The target is a carrier domain-containing protein from an unclassified Mesorhizobium, and the sequence used may be a single domain of it: MDTLDLLRSALLEECGVEPNTVASSTHLLNDLDIDSLDLLRASYRIERTCGVKLPVQQWIALEYGDAAVEKSPFLVEEVCRYIEGVMNEPPGEKKFGVLGKD

The starting design is a 92-residue minibinder: SERRRRRRKQRRLVQKLVRLAREGKLPESERRDIAAVLAQQPDLEEFARMLAREVKRTGNPVLAEFYRALVETASPNLSPEAKRRILRALDQ

Here is the predicted structure of the unmutated complex.
Amino acid sequence: MDTLDLLRSALLEECGVEPNTVASSTHLLNDLDIDSLDLLRASYRIERTCGVKLPVQQWIALEYGDAAVEKSPFLVEEVCRYIEGVMNEPPGEKKFGVLGKD
Amino acid sequence: SERRRRRRKQRRLVQKLVRLAREGKLPESERRDIAAVLAQQPDLEEFARMLAREVKRTGNPVLAEFYRALVETASPNLSPEAKRRILRALDQ
Repeated sequence: MDTLDLLRSALLEECGVEPNTVASSTHLLNDLDIDSLDLLRASYRIERTCGVKLPVQQWIALEYGDAAVEKSPFLVEEVCRYIEGVMNEPPGEKKFGVLGKD
Repeated sequence: SERRRRRRKQRRLVQKLVRLAREGKLPESERRDIAAVLAQQPDLEEFARMLAREVKRTGNPVLAEFYRALVETASPNLSPEAKRRILRALDQ
């Protein structure tokens, strides 16, 4: 299942959003009739499914903050990019101190 | 205006919280995270007042606990006077 389908599934199950209304250019809060509570509940489902915790609180702070941002963190393409970025993040350097200090 | 639209969205959100609390769909494990997200919204004092009225109207203890979590989470974003007004509204 690709990342867009994962997001679509979470939005359907938690928010009742029809998957075919969700495209890469969709803004989760402006273009769908959902609120931040719905979105947070969908984020819990995504975390259970793929292990990626979505920083919804930080995204809300960016969206309502005073600083200009180039792209909203609530654009579907940005959400998918974040999820894929976490899933594809290379393992860090070996954690000599953590594993070796049993 | 954008202010009127925001107020309508806030009212709908308050009613959703009331429904979730009534239906047992606002589990304790989620309340703090939800409060943290909602504490960041614009016009938080007005939202808190709307929610406090519903707490008094319904007498729902889960909703009351959520309201207190919201106010405590929001402390850095509220003046001390606004925080006192919001907390007093629940006691009325």

The target's site combines an acidic loop, running from L29 to D35, with a helical surface. That surface offers nonpolar L37, L40, I60 and A61, charged D38 and R41, and polar S36, Y44 and Q57, with Y64 in a further loop. The binder approaches mainly with its first two helices. Every structure and binding outcome here is computed, and nothing has been measured.

What happens when the starting design receives Q15R, A36N, Q40Y and R88A?

Result: The set is predicted to boost binding and becomes the running best. On binder helix 2, N36 rests against target Q57, which alanine only grazed. Y40 meets target A61, giving up the glutamine's contact with I60 and its hydrogen bond to the Q57 backbone. Binder K9 also gains a hydrogen bond to the backbone of target I34. Positions 15 and 88 have no lasting target contact, but no single mutation can be credited.

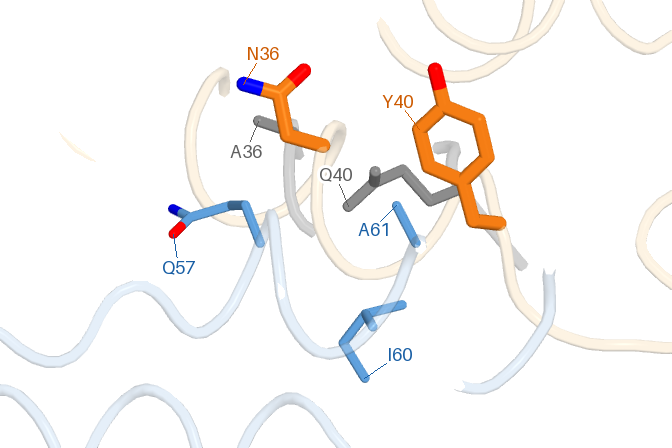
Q40Y and A36N near target Q57, I60 and A61, with old side chains gray, new ones orange and target residues blue. Dashes in these pictures mark polar contacts in a single prediction; a bond that most other predictions lack is treated as absent in the text.

How does that design respond to L13I and E30Q?

Result: The pair is predicted to be neutral, so the running best stands. Binder I13 keeps the leucine's contact with target D35 but loses L37. Uncharged Q30 cannot form the glutamate's salt bridge to target R41 and only brushes R41 and Y44. The contacts do not explain why these losses are tolerated.

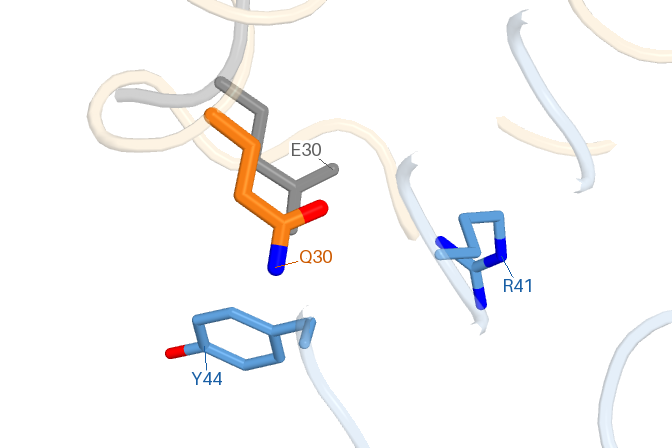
E30Q beside target R41 and Y44.

What about D33Q together with Q41S in the binder?

Result: This mutant is favored by the calculation and is carried forward. Q33 preserves the hydrogen bond to target Y44 and also lies against that residue. In the loop after helix 2, S41 lightly touches target I60 and Y64, where glutamine had no stable contact. This comparison alone cannot separate the two mutations.

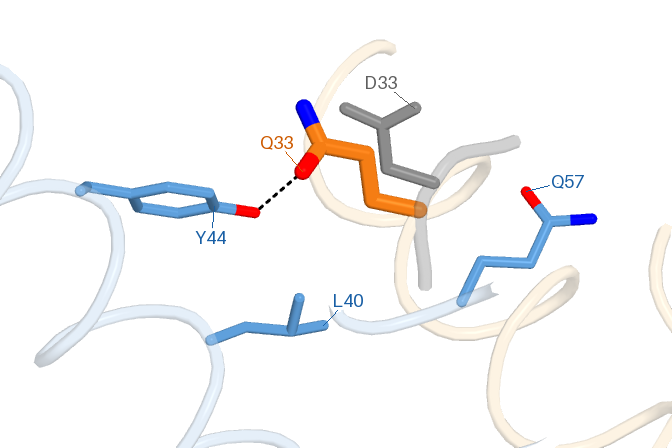
Binder D33Q with target L40, Y44 and Q57.

How do K16V, L20V, Q33Y and L38Y fare together?

Result: They are predicted to be severely damaging and are dropped. The binder can no longer be placed reliably on the target, so its new contacts are unknown. Valine cannot make the salt bridges from K16 to target D35 and D38, and two added tyrosines may crowd helix 2, though neither explanation is tested alone.

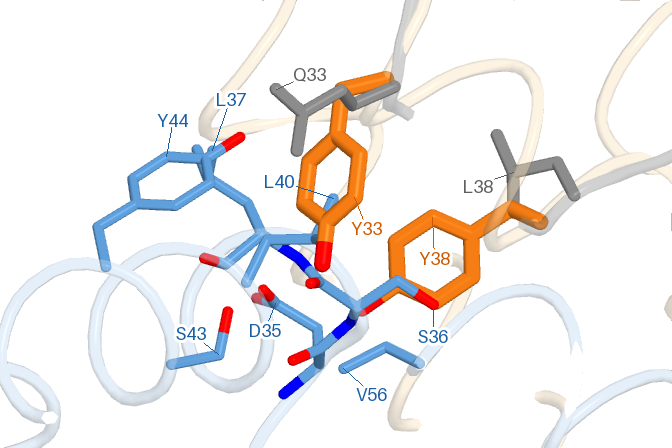
Q33Y and L38Y laid onto the earlier design's pose, near target S36, L37, L40 and Y44.

What if Q33D returns aspartate to the binder?

Result: The reversal is expected to help, giving a new running best. Binder D33 still hydrogen-bonds to target Y44, but its packing shifts from Y44 to L40. Since aspartate is preferred here, the earlier gain from D33Q and Q41S probably came from the serine, which stays.

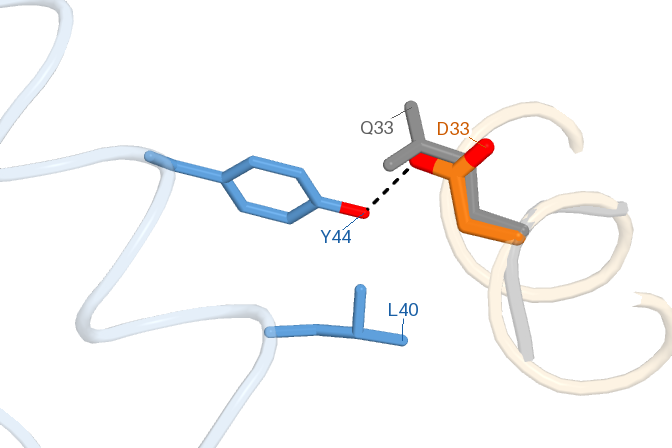
Q33D beside target L40 and Y44.

Does R31Y, on binder helix 2, make a difference?

Result: It is predicted to diminish binding and is not kept. Neither side chain holds a contact with the target, so the interface offers no clear cause. An indirect effect through the helix or the lost positive charge is possible.

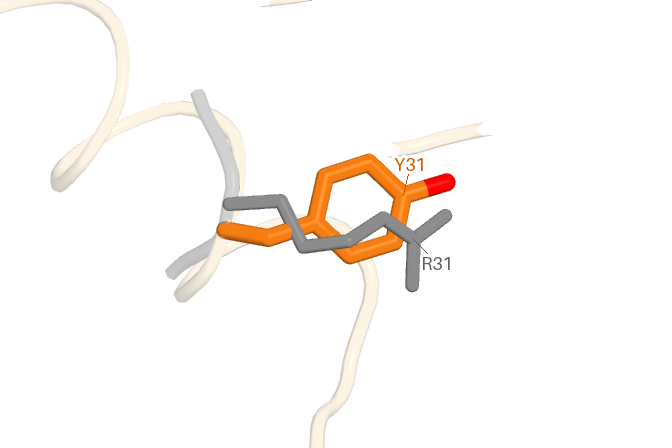
R31Y, with no target residue close enough to draw.

And what of R22D, on binder helix 1?

Result: This charge reversal is predicted to be tolerated, leaving the running best unchanged. Position 22 has no persistent target contact with either residue, which may be why its charge matters little.

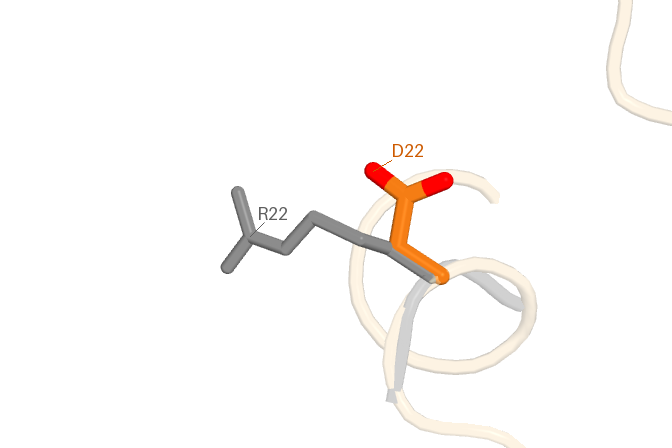
R22D, with no target residue near enough to be shown.

What does K9L do opposite the target's acidic loop?

Result: The mutation is predicted to be beneficial and joins the running best. Lysine hydrogen-bonded to the backbone of target L29, L32 and I34. Leucine loses those bonds but still sits against target D33 and I34. Meanwhile, binder R5 gains a hydrogen bond to the target L29 backbone and contact with N30, and binder R12 gains a salt bridge to target D38. Leucine plausibly supplies the packing while leaving the loop's polar groups to the neighboring arginines.

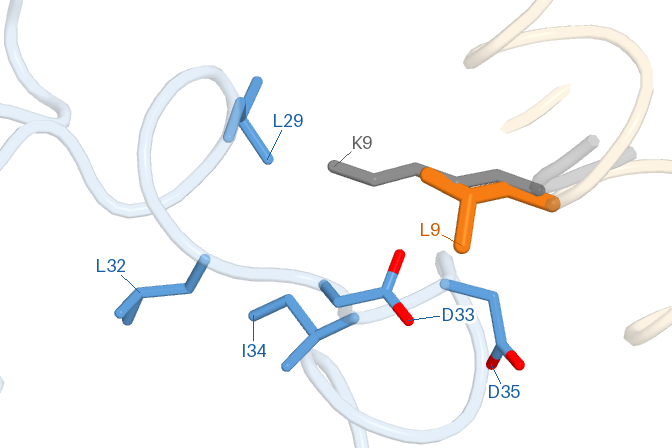
K9L with target L29, L32, D33, I34 and D35.

How does the binder take L9Y, L13R, I34M and L38V?

Result: The calculation strongly disfavors this mutant, and it is discarded. No trustworthy bound arrangement emerges. Previously, binder L9 and L13 lay against the acidic loop, and binder I34 against target L37 and L40. Altering both helices at once may spoil that fit, but the blame cannot be divided.

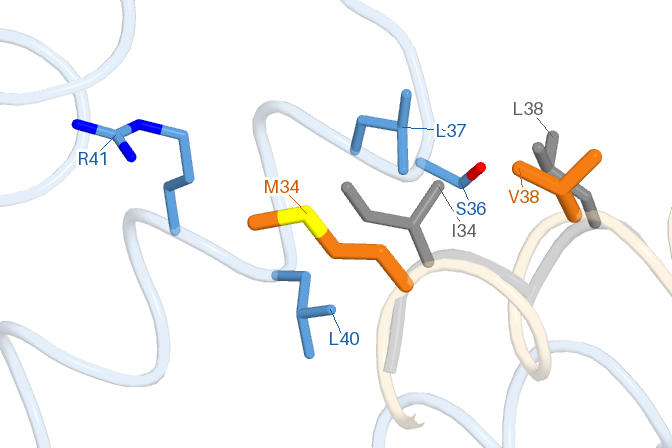
Binder I34M and L38V with target S36, L37, L40 and R41.

What follows from L9R, R12K, S41Q and A52I?

Result: The combination is expected to hurt greatly and is set aside. Binder R12 formed salt bridges with target D33, D35 and D38, whereas K12 reaches only D33. Arginine's broad guanidinium group may suit this cluster better than lysine's single amine. R9 and Q41 lose their predecessors' contacts, and binder R5 lets go of the loop, so R12K need not be the sole cause. Position 52 remains out of contact.

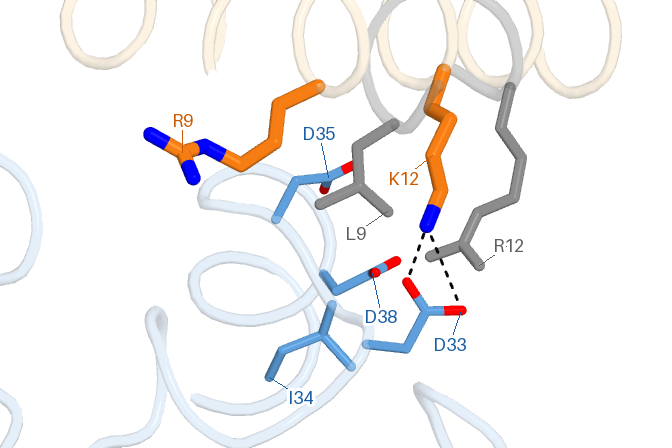
R12K and L9R facing target D33, I34, D35 and D38.

What happens when L9K is paired with L13F?

Result: The predicted effect is neutral, and neither mutation is retained. K9 only skims the target loop, and binder R5 loses its hold there. F13, however, extends the leucine's contact with target D35 to S36 and L37. Because leucine was preferred to lysine at position 9, the larger ring at 13 may be offsetting a loss.

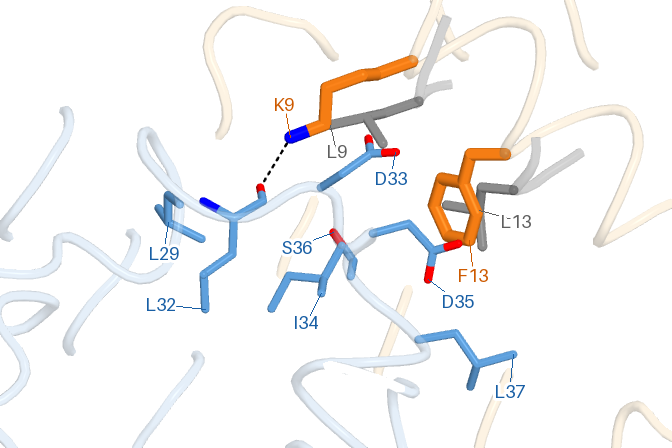
L9K and L13F along target L29 and L32 through L37.

Where do R5E, L9K, N36G and F66L leave the design?

Result: They are predicted to be highly deleterious, so the running best stays. Unlike arginine, the E5 side chain cannot donate hydrogen bonds to the backbone of target L29 and L32, and the acidic loop may repel it. K9 and G36 make only glancing contacts, with target L29 and Q57 respectively, and binder R12 loses its salt bridges to target D35 and D38. Position 66 has no steady contact either way.

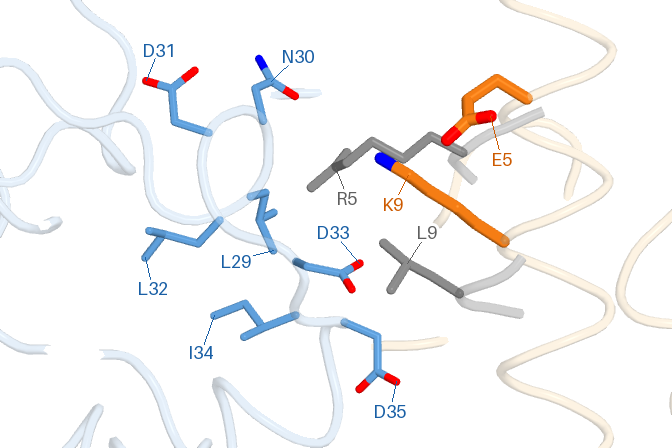
R5E and L9K beside the target loop from L29 to D35.

What is the effect of R5S with I34F in the binder?

Result: This pair is predicted to diminish binding sharply and is rejected. F34 keeps contact with target L37 and L40 and adds R41. Yet the short S5 no longer holds the loop, and binder L9 parts from target D33 and I34. Losing that anchor may outweigh the extra packing, although the bulkier F34 could carry its own cost.

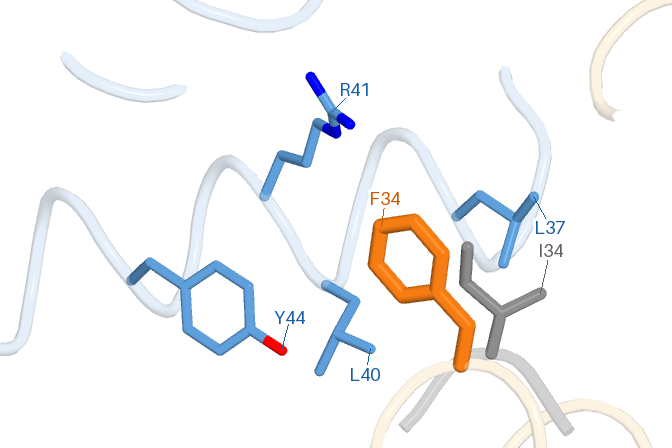
Binder I34F among target L37, L40, R41 and Y44.

How does E30R fare by itself?

Result: It is disfavored by the calculation and left behind. Binder E30 formed a salt bridge with target R41 and lay against L37 and Y44, while R30 keeps none of these contacts. Repulsion from R41 is a reasonable inference, and it fits the earlier tolerance of uncharged glutamine alongside L13I.

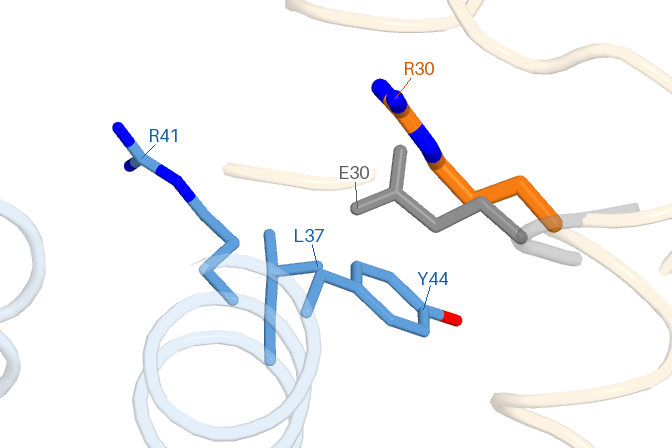
E30R with target L37, R41 and Y44.

What do the binder mutations E2Q, R5N, L9W and I34V produce?

Result: A heavily damaging effect is predicted, and none is adopted. V34 still meets target L37 and L40, so the visible losses lie on helix 1. Q2 and N5 have no stable contact, W9 merely grazes target L29 and D33, and binder R12 loses its salt bridges to target D35 and D38. A loosened grip on the loop is again a likely cause.

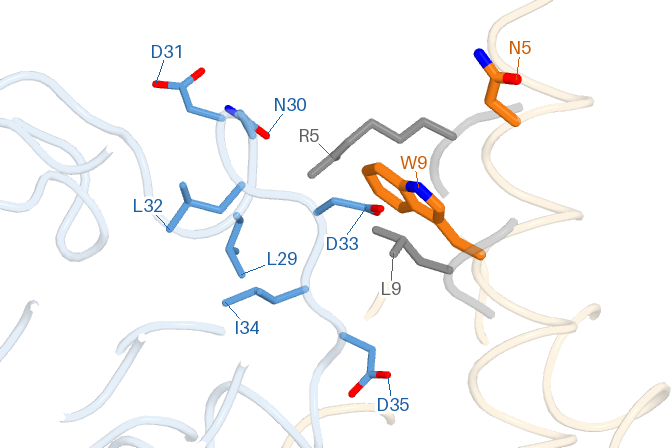
L9W and R5N near target residues L29 through D35.

What if L13Q and L20N place amides on helix 1?

Result: The mutations are expected to hurt considerably and are not carried forward. Their own contacts hardly change: Q13 still meets target D35, and N20 still brushes target L37 and R41. Binder L9 loses contact with target I34, but this hardly explains so large an effect. The leucines may support the binder's fold or shield the interface from water.

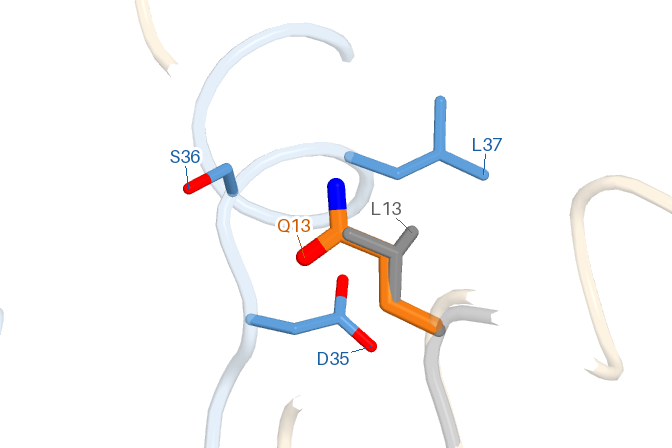
L13Q beside target D35, S36 and L37.

The overall best design carries K9L, Q15R, A36N, Q40Y, Q41S and R88A. Its interface is modelled with confidence, and it is predicted to bind far better than the start: SERRRRRRLQRRLVRKLVRLAREGKLPESERRDIANVLAYSPDLEEFARMLAREVKRTGNPVLAEFYRALVETASPNLSPEAKRRILAALDQ

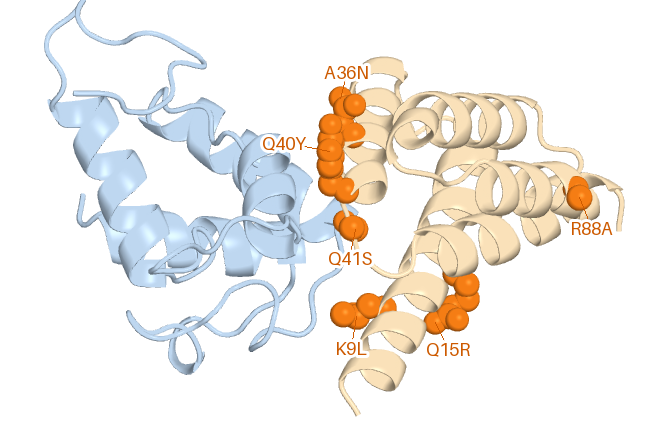
The final complex, with the target pale blue, the binder pale orange and side chains that differ from the start as orange spheres.

Against the target's acidic loop and D38, the predictions favor a binder helix mixing positive and nonpolar side chains. Binder R5 donates hydrogen bonds to the loop backbone, R12 and K16 pair with the aspartates, and L9 and a hydrophobic residue at 13 provide packing.

On helix 2, the favored binder covers target L37, L40 and I60 with its aliphatic I34 and V37. Around them, binder E30 pairs with target R41, and binder D33 hydrogen-bonds to target Y44. Binder N36, Y40 and P42 meet target Q57, A61 and Y64 respectively, with serine preferred to glutamine at 41.

Single mutations argue against lysine at binder position 9, arginine at 30 and tyrosine at 31. With less certainty, because the mutations came in groups, the predictions also discourage replacing binder R5, R12, K16 or I34, or making both L13 and L20 polar.